Researcher: The site on this acyl carrier protein from Actinomycetes is mostly helical, with exposed hydrophobic side chains among acidic and basic ones. How does a minibinder cover the greasy parts while accommodating the charges around them?
The target sequence is MSNTDEAGDPRERLEELRGIIAEVLEIEPEELTDDSDFMEDHDADSLRAIEILARLDKRYHVEIPQSELPELTNLKAVYESLSRHAGWRD
The starting binder is SSPEERRERAKRELRHFLRTLIDAKKDRRRLEEIERMEPTEESIEVLRQRIKLVSKLIEKAEELKDDPYLRYRLEQLKELLKLAKKVYKKFTQ

Predicted structure:
Amino acid sequence: MSNTDEAGDPRERLEELRGIIAEVLEIEPEELTDDSDFMEDHDADSLRAIEILARLDKRYHVEIPQSELPELTNLKAVYESLSRHAGWRD
Amino acid sequence: SSPEERRERAKRELRHFLRTLIDAKKDRRRLEEIERMEPTEESIEVLRQRIKLVSKLIEKAEELKDDPYLRYRLEQLKELLKLAKKVYKKFTQ
Repeated sequence: MSNTDEAGDPRERLEELRGIIAEVLEIEPEELTDDSDFMEDHDADSLRAIEILARLDKRYHVEIPQSELPELTNLKAVYESLSRHAGWRD
Repeated sequence: SSPEERRERAKRELRHFLRTLIDAKKDRRRLEEIERMEPTEESIEVLRQRIKLVSKLIEKAEELKDDPYLRYRLEQLKELLKLAKKVYKKFTQ
């Protein structure tokens, strides 16, 4: 099926992604801003970072390479990488 | 680019990766927390991927250990790998 199934609205995709990441980081979605740093602001470690990628693969069927992890420091960066790998148009 | 330029770029990239992603104290604490939890398919897979990642980082750091920072971090990576393997073995036996 197409990349624009039920999660076609970029705003809805971003909010869904916020929820997934917040759950992994064990924070409320409201605490995770677009630019807050997972490691510095939310006490993330490398295992939580790997867990985020595993959750994205399961939810969106997109395998983001672990080599990108140093650049995936906030919600906005993850969304951009996910969009690129999923082929979404925003 | 020359071999020397490629080697120096590799050092910069590995230093960046380690500074950004691997805080040895946080990772050790997290592994110790996970060790006390019930195994799940998800936690086993995260451990497996973590072991794979750290093993690759160790291989790269061994090749580049004339860099003092990478030589220092290499010892931290080896300790983290040992701990991750211990937890993984406990979870999968």

Modeller: We can follow that through swaps in the binder. All the structures and outcomes here are model predictions, untested by experiment.

Researcher: The first step puts asparagine in place of Leu21 in helix 1, histidine in place of Arg30 in helix 2 and tryptophan in place of Val46 in helix 3. What happens?

Modeller: It is predicted to bind far worse, with no reliable pose. Leu21 normally rests against target Ser46 and Leu69, while Arg30 and Val46 both cover target Leu47. Added polarity or bulk could spoil that fit, but the swaps can't be separated. The start remains the current lead.

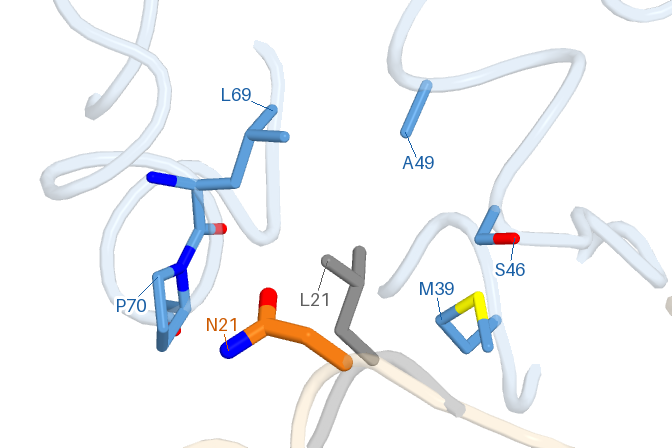
Asparagine in place of Leu21, overlaid on the earlier pose near target Ser46 and Leu69, with the old side chain gray, the new one orange and target residues blue. The close-ups each come from a single predicted structure, whose polar contacts are dashed; the discussion ignores those that don't recur across predictions.

Researcher: What about arginine in place of Lys82, in helix 4?

Modeller: Predicted binding is about the same. Both side chains are positive and neither keeps contact with the target, so the swap isn't retained.

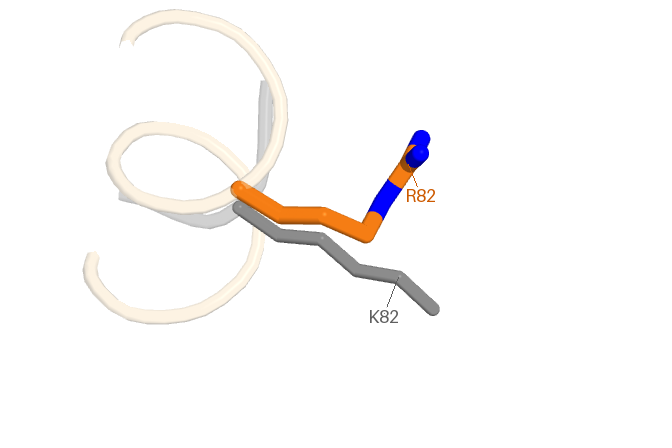
Arginine in place of Lys82, with no target residue close enough to draw.

Researcher: Suppose we put leucine in place of His16, isoleucine in place of Leu21, arginine in place of Lys26 and valine in place of Arg30?

Modeller: That combination is predicted to bind much worse, and its placement is uncertain. Leucine cannot make His16's hydrogen bond to target Glu71. Lys26, in helix 2, pairs with target Asp43 and hydrogen-bonds to the backbone of target Met39 and Ala44, an arrangement arginine's broader tip may not suit. Any of the swaps could be responsible, and none is kept.

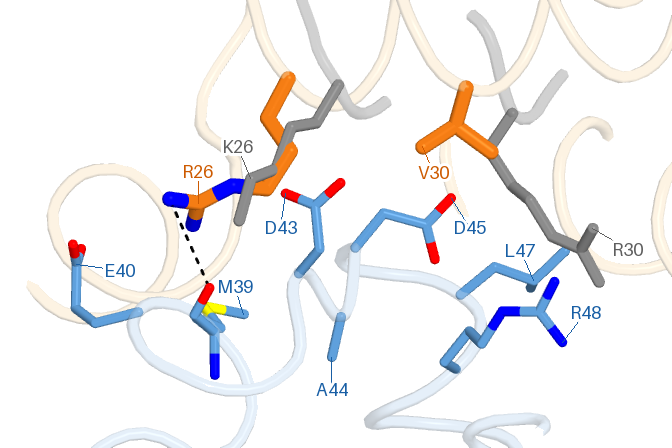
Arginine in place of Lys26 and valine in place of Arg30, near target Asp43, Asp45 and Leu47.

Researcher: And leucine in place of Asp27, alone, in helix 2?

Modeller: The binder is predicted to bind far worse, without a dependable pose. Asp27 sits near target Asp45, so removing its charge might look helpful. But it hydrogen-bonds to both the side chain and backbone of target Ser46, which leucine's side chain cannot do. Those bonds probably outweigh the repulsion, and aspartate stays.

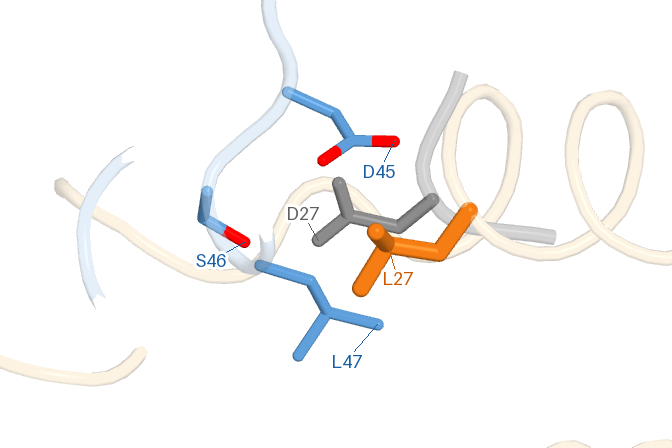
Leucine in place of Asp27, beside target Asp45, Ser46 and Leu47.

Researcher: The next step has lysine in place of Pro3, isoleucine in place of Thr20, serine in place of Ala24 and arginine in place of Gln49. How does it fare?

Modeller: It is predicted to bind better and becomes the current lead. In helix 3, Gln49 touched target Ile50 and hydrogen-bonded to target Gln66. Arginine maintains contact with both, reaches target Ala54 and forms a salt bridge with target Asp57. Ile20, in helix 1, gives target Pro70 a greasier neighbour than threonine did. Positions 3 and 24 make no steady contact. The salt bridge is a plausible contributor, though it isn't isolated.

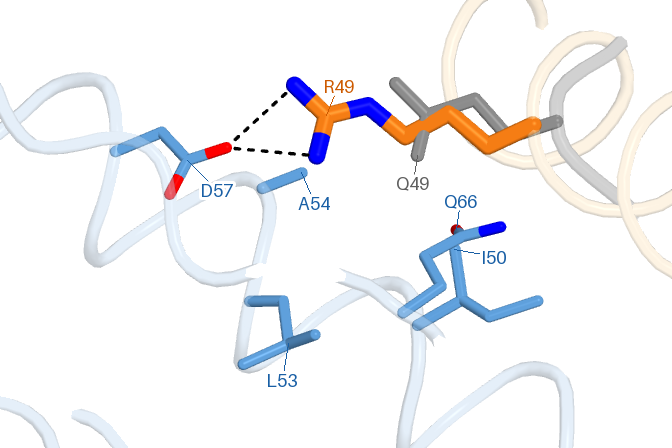
Arginine in place of Gln49, with target Ile50, Ala54, Asp57 and Gln66.

Researcher: From there, what about isoleucine in place of Phe17, glycine in place of Arg49, glutamate in place of Arg50 and valine in place of Leu53?

Modeller: Far worse binding is predicted, and no convincing complex emerges. Phe17's ring, in helix 1, lay against target Ser67 and Pro70. Glycine gives up the salt bridge to target Asp57, and glutamate reverses the charge where Arg50 met target Ser46, Leu47 and Ile50. Leu53 only grazed the target. With so much disturbed, the cause is unclear, and the current lead stands.

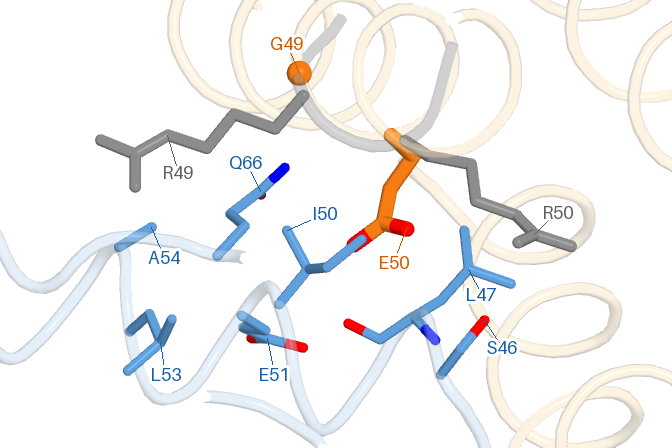
Glutamate in place of Arg50 and glycine in place of Arg49, overlaid on the earlier pose near target Leu47, Ile50 and Gln66.

Researcher: How about methionine in place of Leu21, asparagine in place of Asp27 and methionine in place of Arg30?

Modeller: This variant is predicted to bind much worse, with no trustworthy pose, and is dropped. Asparagine can hydrogen-bond, but may be a poorer acceptor for target Ser46 than aspartate. The methionines also reshape the surfaces facing target Leu69 and Leu47, so asparagine alone can't be blamed.

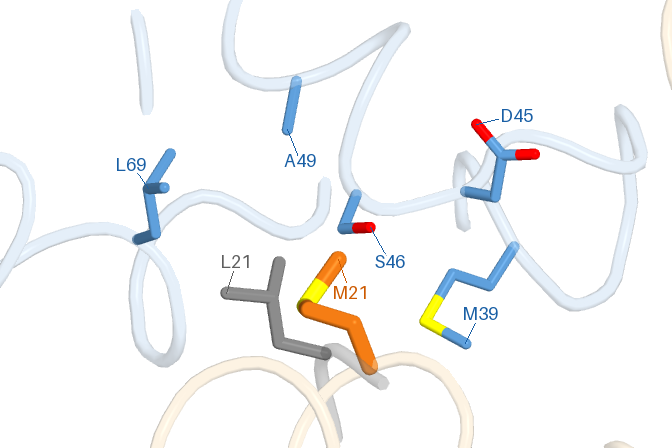
Methionine in place of Leu21, near target Met39, Ser46 and Leu69.

Researcher: What does tyrosine in place of Phe17 do?

Modeller: It is predicted to bind far worse. The ring still lies on target Ser67 and Pro70 and gains a hydrogen bond to the backbone of target Gln66, while binder Arg49 loses its bond to that residue. The contacts don't explain so large a drop, though the hydroxyl may be costly to bury. Phenylalanine stays.

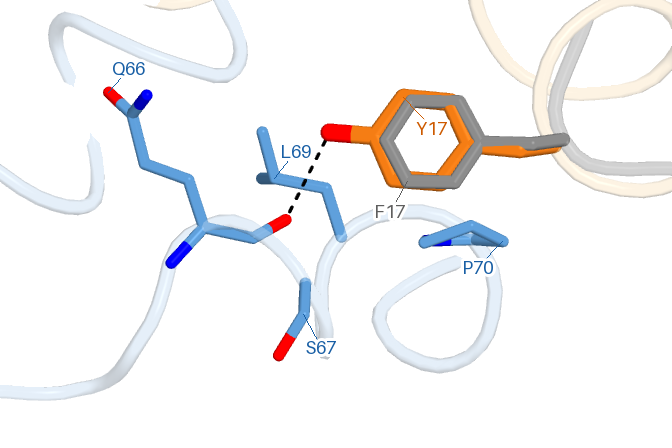
Tyrosine in place of Phe17, with target Gln66, Ser67, Leu69 and Pro70.

Researcher: And proline in place of Ile22, in the loop after helix 1?

Modeller: The design is predicted to bind much worse, so the swap is discarded. Isoleucine brushed target Ser46, and proline brushes target Met39 instead. Binder His16 and Ile20 gain some packing, but Leu21 leaves target Leu69 and Asp27 loses its bond to the backbone of target Ser46. Proline's constrained backbone probably displaces these neighbours.

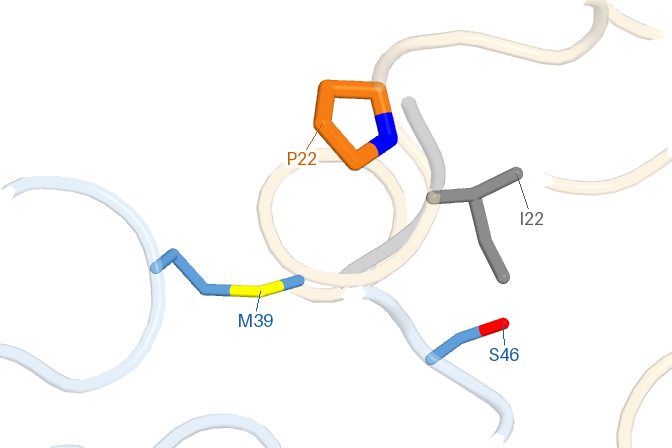
Proline in place of Ile22, near target Met39 and Ser46.

Researcher: What if leucine in place of Asp27 is applied to the current lead?

Modeller: Again it is predicted to bind far worse, with no settled pose. Here Asp27 also touches target Leu47, which might suit leucine, but greasy contact apparently cannot replace the hydrogen bonds to target Ser46. Aspartate is retained.

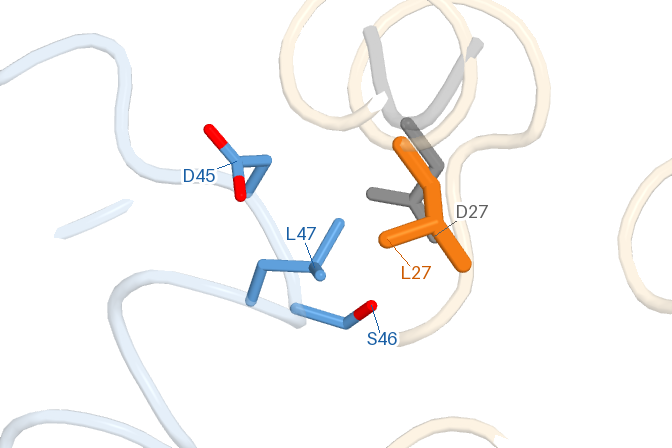
Leucine in place of Asp27, overlaid on the earlier pose beside target Asp45, Ser46 and Leu47.

Researcher: Consider phenylalanine in place of Ile22, arginine in place of Glu42 and glutamine in place of Arg49. What results?

Modeller: They are predicted to bind much worse together, leaving the pose unresolved. Glu42, in helix 3, lies near target Glu51 but pairs with target Arg55, so arginine could trade one repulsion for another. Glutamine forfeits the salt bridge to target Asp57, and phenylalanine adds bulk to the loop. Their shares are unknown, and none carries forward.

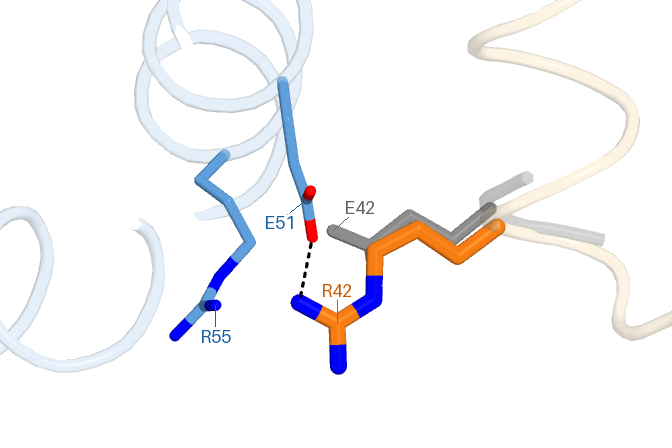
Arginine in place of Glu42, with target Glu51 and Arg55.

Researcher: Now take arginine in place of His16, isoleucine in place of Leu21 and lysine in place of Glu63.

Modeller: This step is predicted to bind better, and it becomes the current lead. His16 had only faint contact with target Pro70 and Glu71 by this point, whereas arginine forms a salt bridge with that glutamate. Ile21 keeps target Ser46 and Leu69 and adds Pro70. Position 63, in helix 3, has no lasting contact, and binder Arg49 loses its backbone bond with target Gln66. Either helix 1 swap could drive the gain. Ile21 also appeared in an earlier, much poorer variant, so its companions matter.

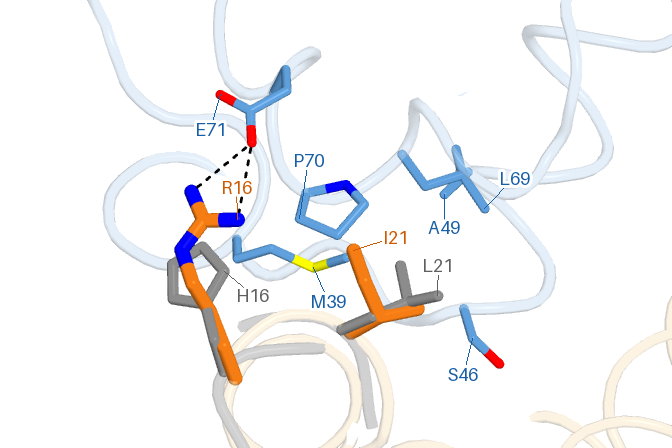
Isoleucine in place of Leu21 and arginine in place of His16, with target Ser46, Leu69, Pro70 and Glu71.

Researcher: What about arginine in place of Lys26, lysine in place of Arg49, glutamate in place of Arg50 and methionine in place of Leu53?

Modeller: Predicted binding is far worse, with no credible pose, so the current lead holds. Positions 26 and 49 stay positive, but their altered shapes may fit target Asp43 and Asp57 less well. Glutamate again brings negative charge toward a largely acidic surface. Both Arg26 and Glu50 have now recurred in poor variants, though never alone.

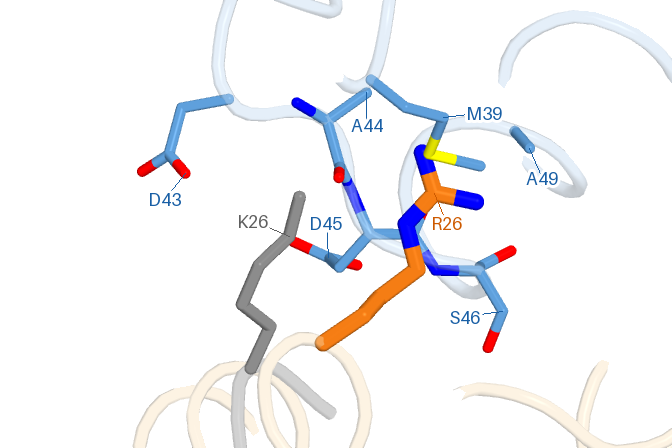
Arginine in place of Lys26, overlaid on the earlier pose near target Met39, Asp43 and Ala44.

Researcher: And valine in place of Ile21, valine in place of Leu31, isoleucine in place of Val46 and lysine in place of Arg50?

Modeller: The predicted binding is essentially unchanged. Val21 loses target Ser46 but still meets Leu69 and Pro70. Val31, in helix 2, stays on target Leu47, Ile46 stays on target Leu47 and Glu51, and Lys50 reproduces arginine's contacts. These conservative swaps seem tolerated as a group, but aren't adopted.

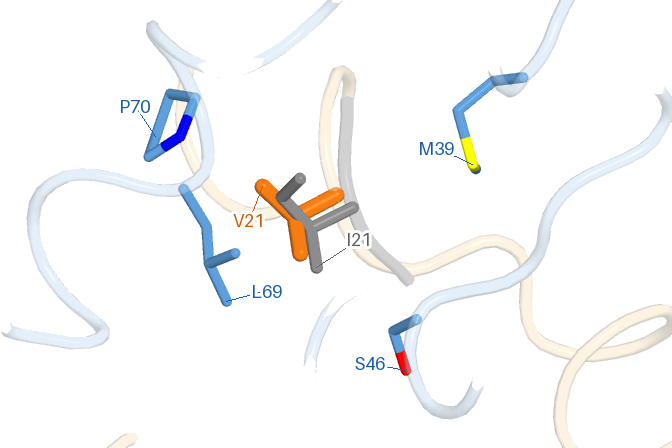
Valine in place of Ile21, near target Ser46, Leu69 and Pro70.

Researcher: How does tyrosine in place of Arg50 fare by itself?

Modeller: It is predicted to bind better and takes over as the current lead. The hydrogen bond to target Ser46 disappears, while packing against target Leu47 and Ile50 remains. An aromatic ring probably covers that hydrophobic patch better than a flexible, charged chain does.

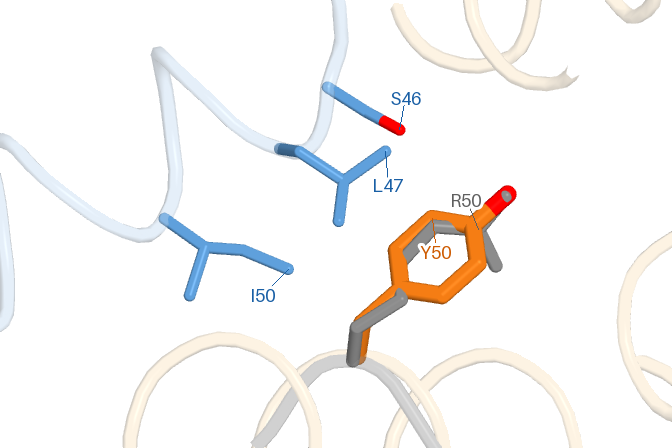
Tyrosine in place of Arg50, with target Ser46, Leu47 and Ile50.

Researcher: And aspartate in place of Glu42?

Modeller: There is no real change in predicted binding. The shorter acid leaves target Glu51 and trades the salt bridge with target Arg55 for one with target Lys58. The exchange seems roughly even, and glutamate stays.

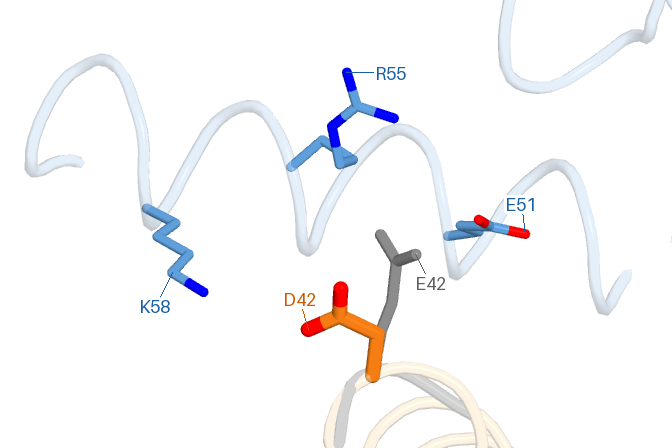
Aspartate in place of Glu42, with target Glu51, Arg55 and Lys58.

Researcher: Which design is best overall?

Modeller: The one carrying Lys3, Arg16, Ile20, Ile21, Ser24, Arg49, Tyr50 and Lys63. It is predicted to bind far better than the start, with a confidently modelled interface.
Its sequence is SSKEERRERAKRELRRFLRIIIDSKKDRRRLEEIERMEPTEESIEVLRRYIKLVSKLIEKAEKLKDDPYLRYRLEQLKELLKLAKKVYKKFTQ

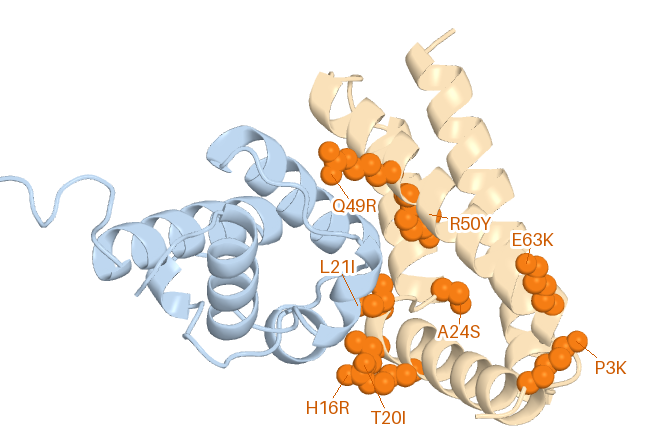
The final complex, with the target pale blue, the binder pale orange and side chains that differ from the start as orange spheres.

Researcher: So what does this target want from a binder?

Modeller: The predictions favor hydrophobic cover on two patches. Binder Phe17, Ile20 and Ile21 gather around target Leu69 and Pro70, while Leu31, Val46 and the ring of Tyr50 cover the patch formed by target Leu47 and Ile50. Between them, Asp27 supplies hydrogen bonds to target Ser46.

Around those patches, the favored design matches charges: binder Arg16 with target Glu71, Lys26 and Arg29 with target Asp43, Arg49 with target Asp57, and an acid at position 42 with a nearby basic residue. The individual worth of those pairs is less certain.

The clearest things to avoid in the binder are leucine at 27, tyrosine at 17 and proline at 22. Arginine at 26, glutamate at 50 and replacing Arg30 are also suspect, though only on the evidence of combined swaps.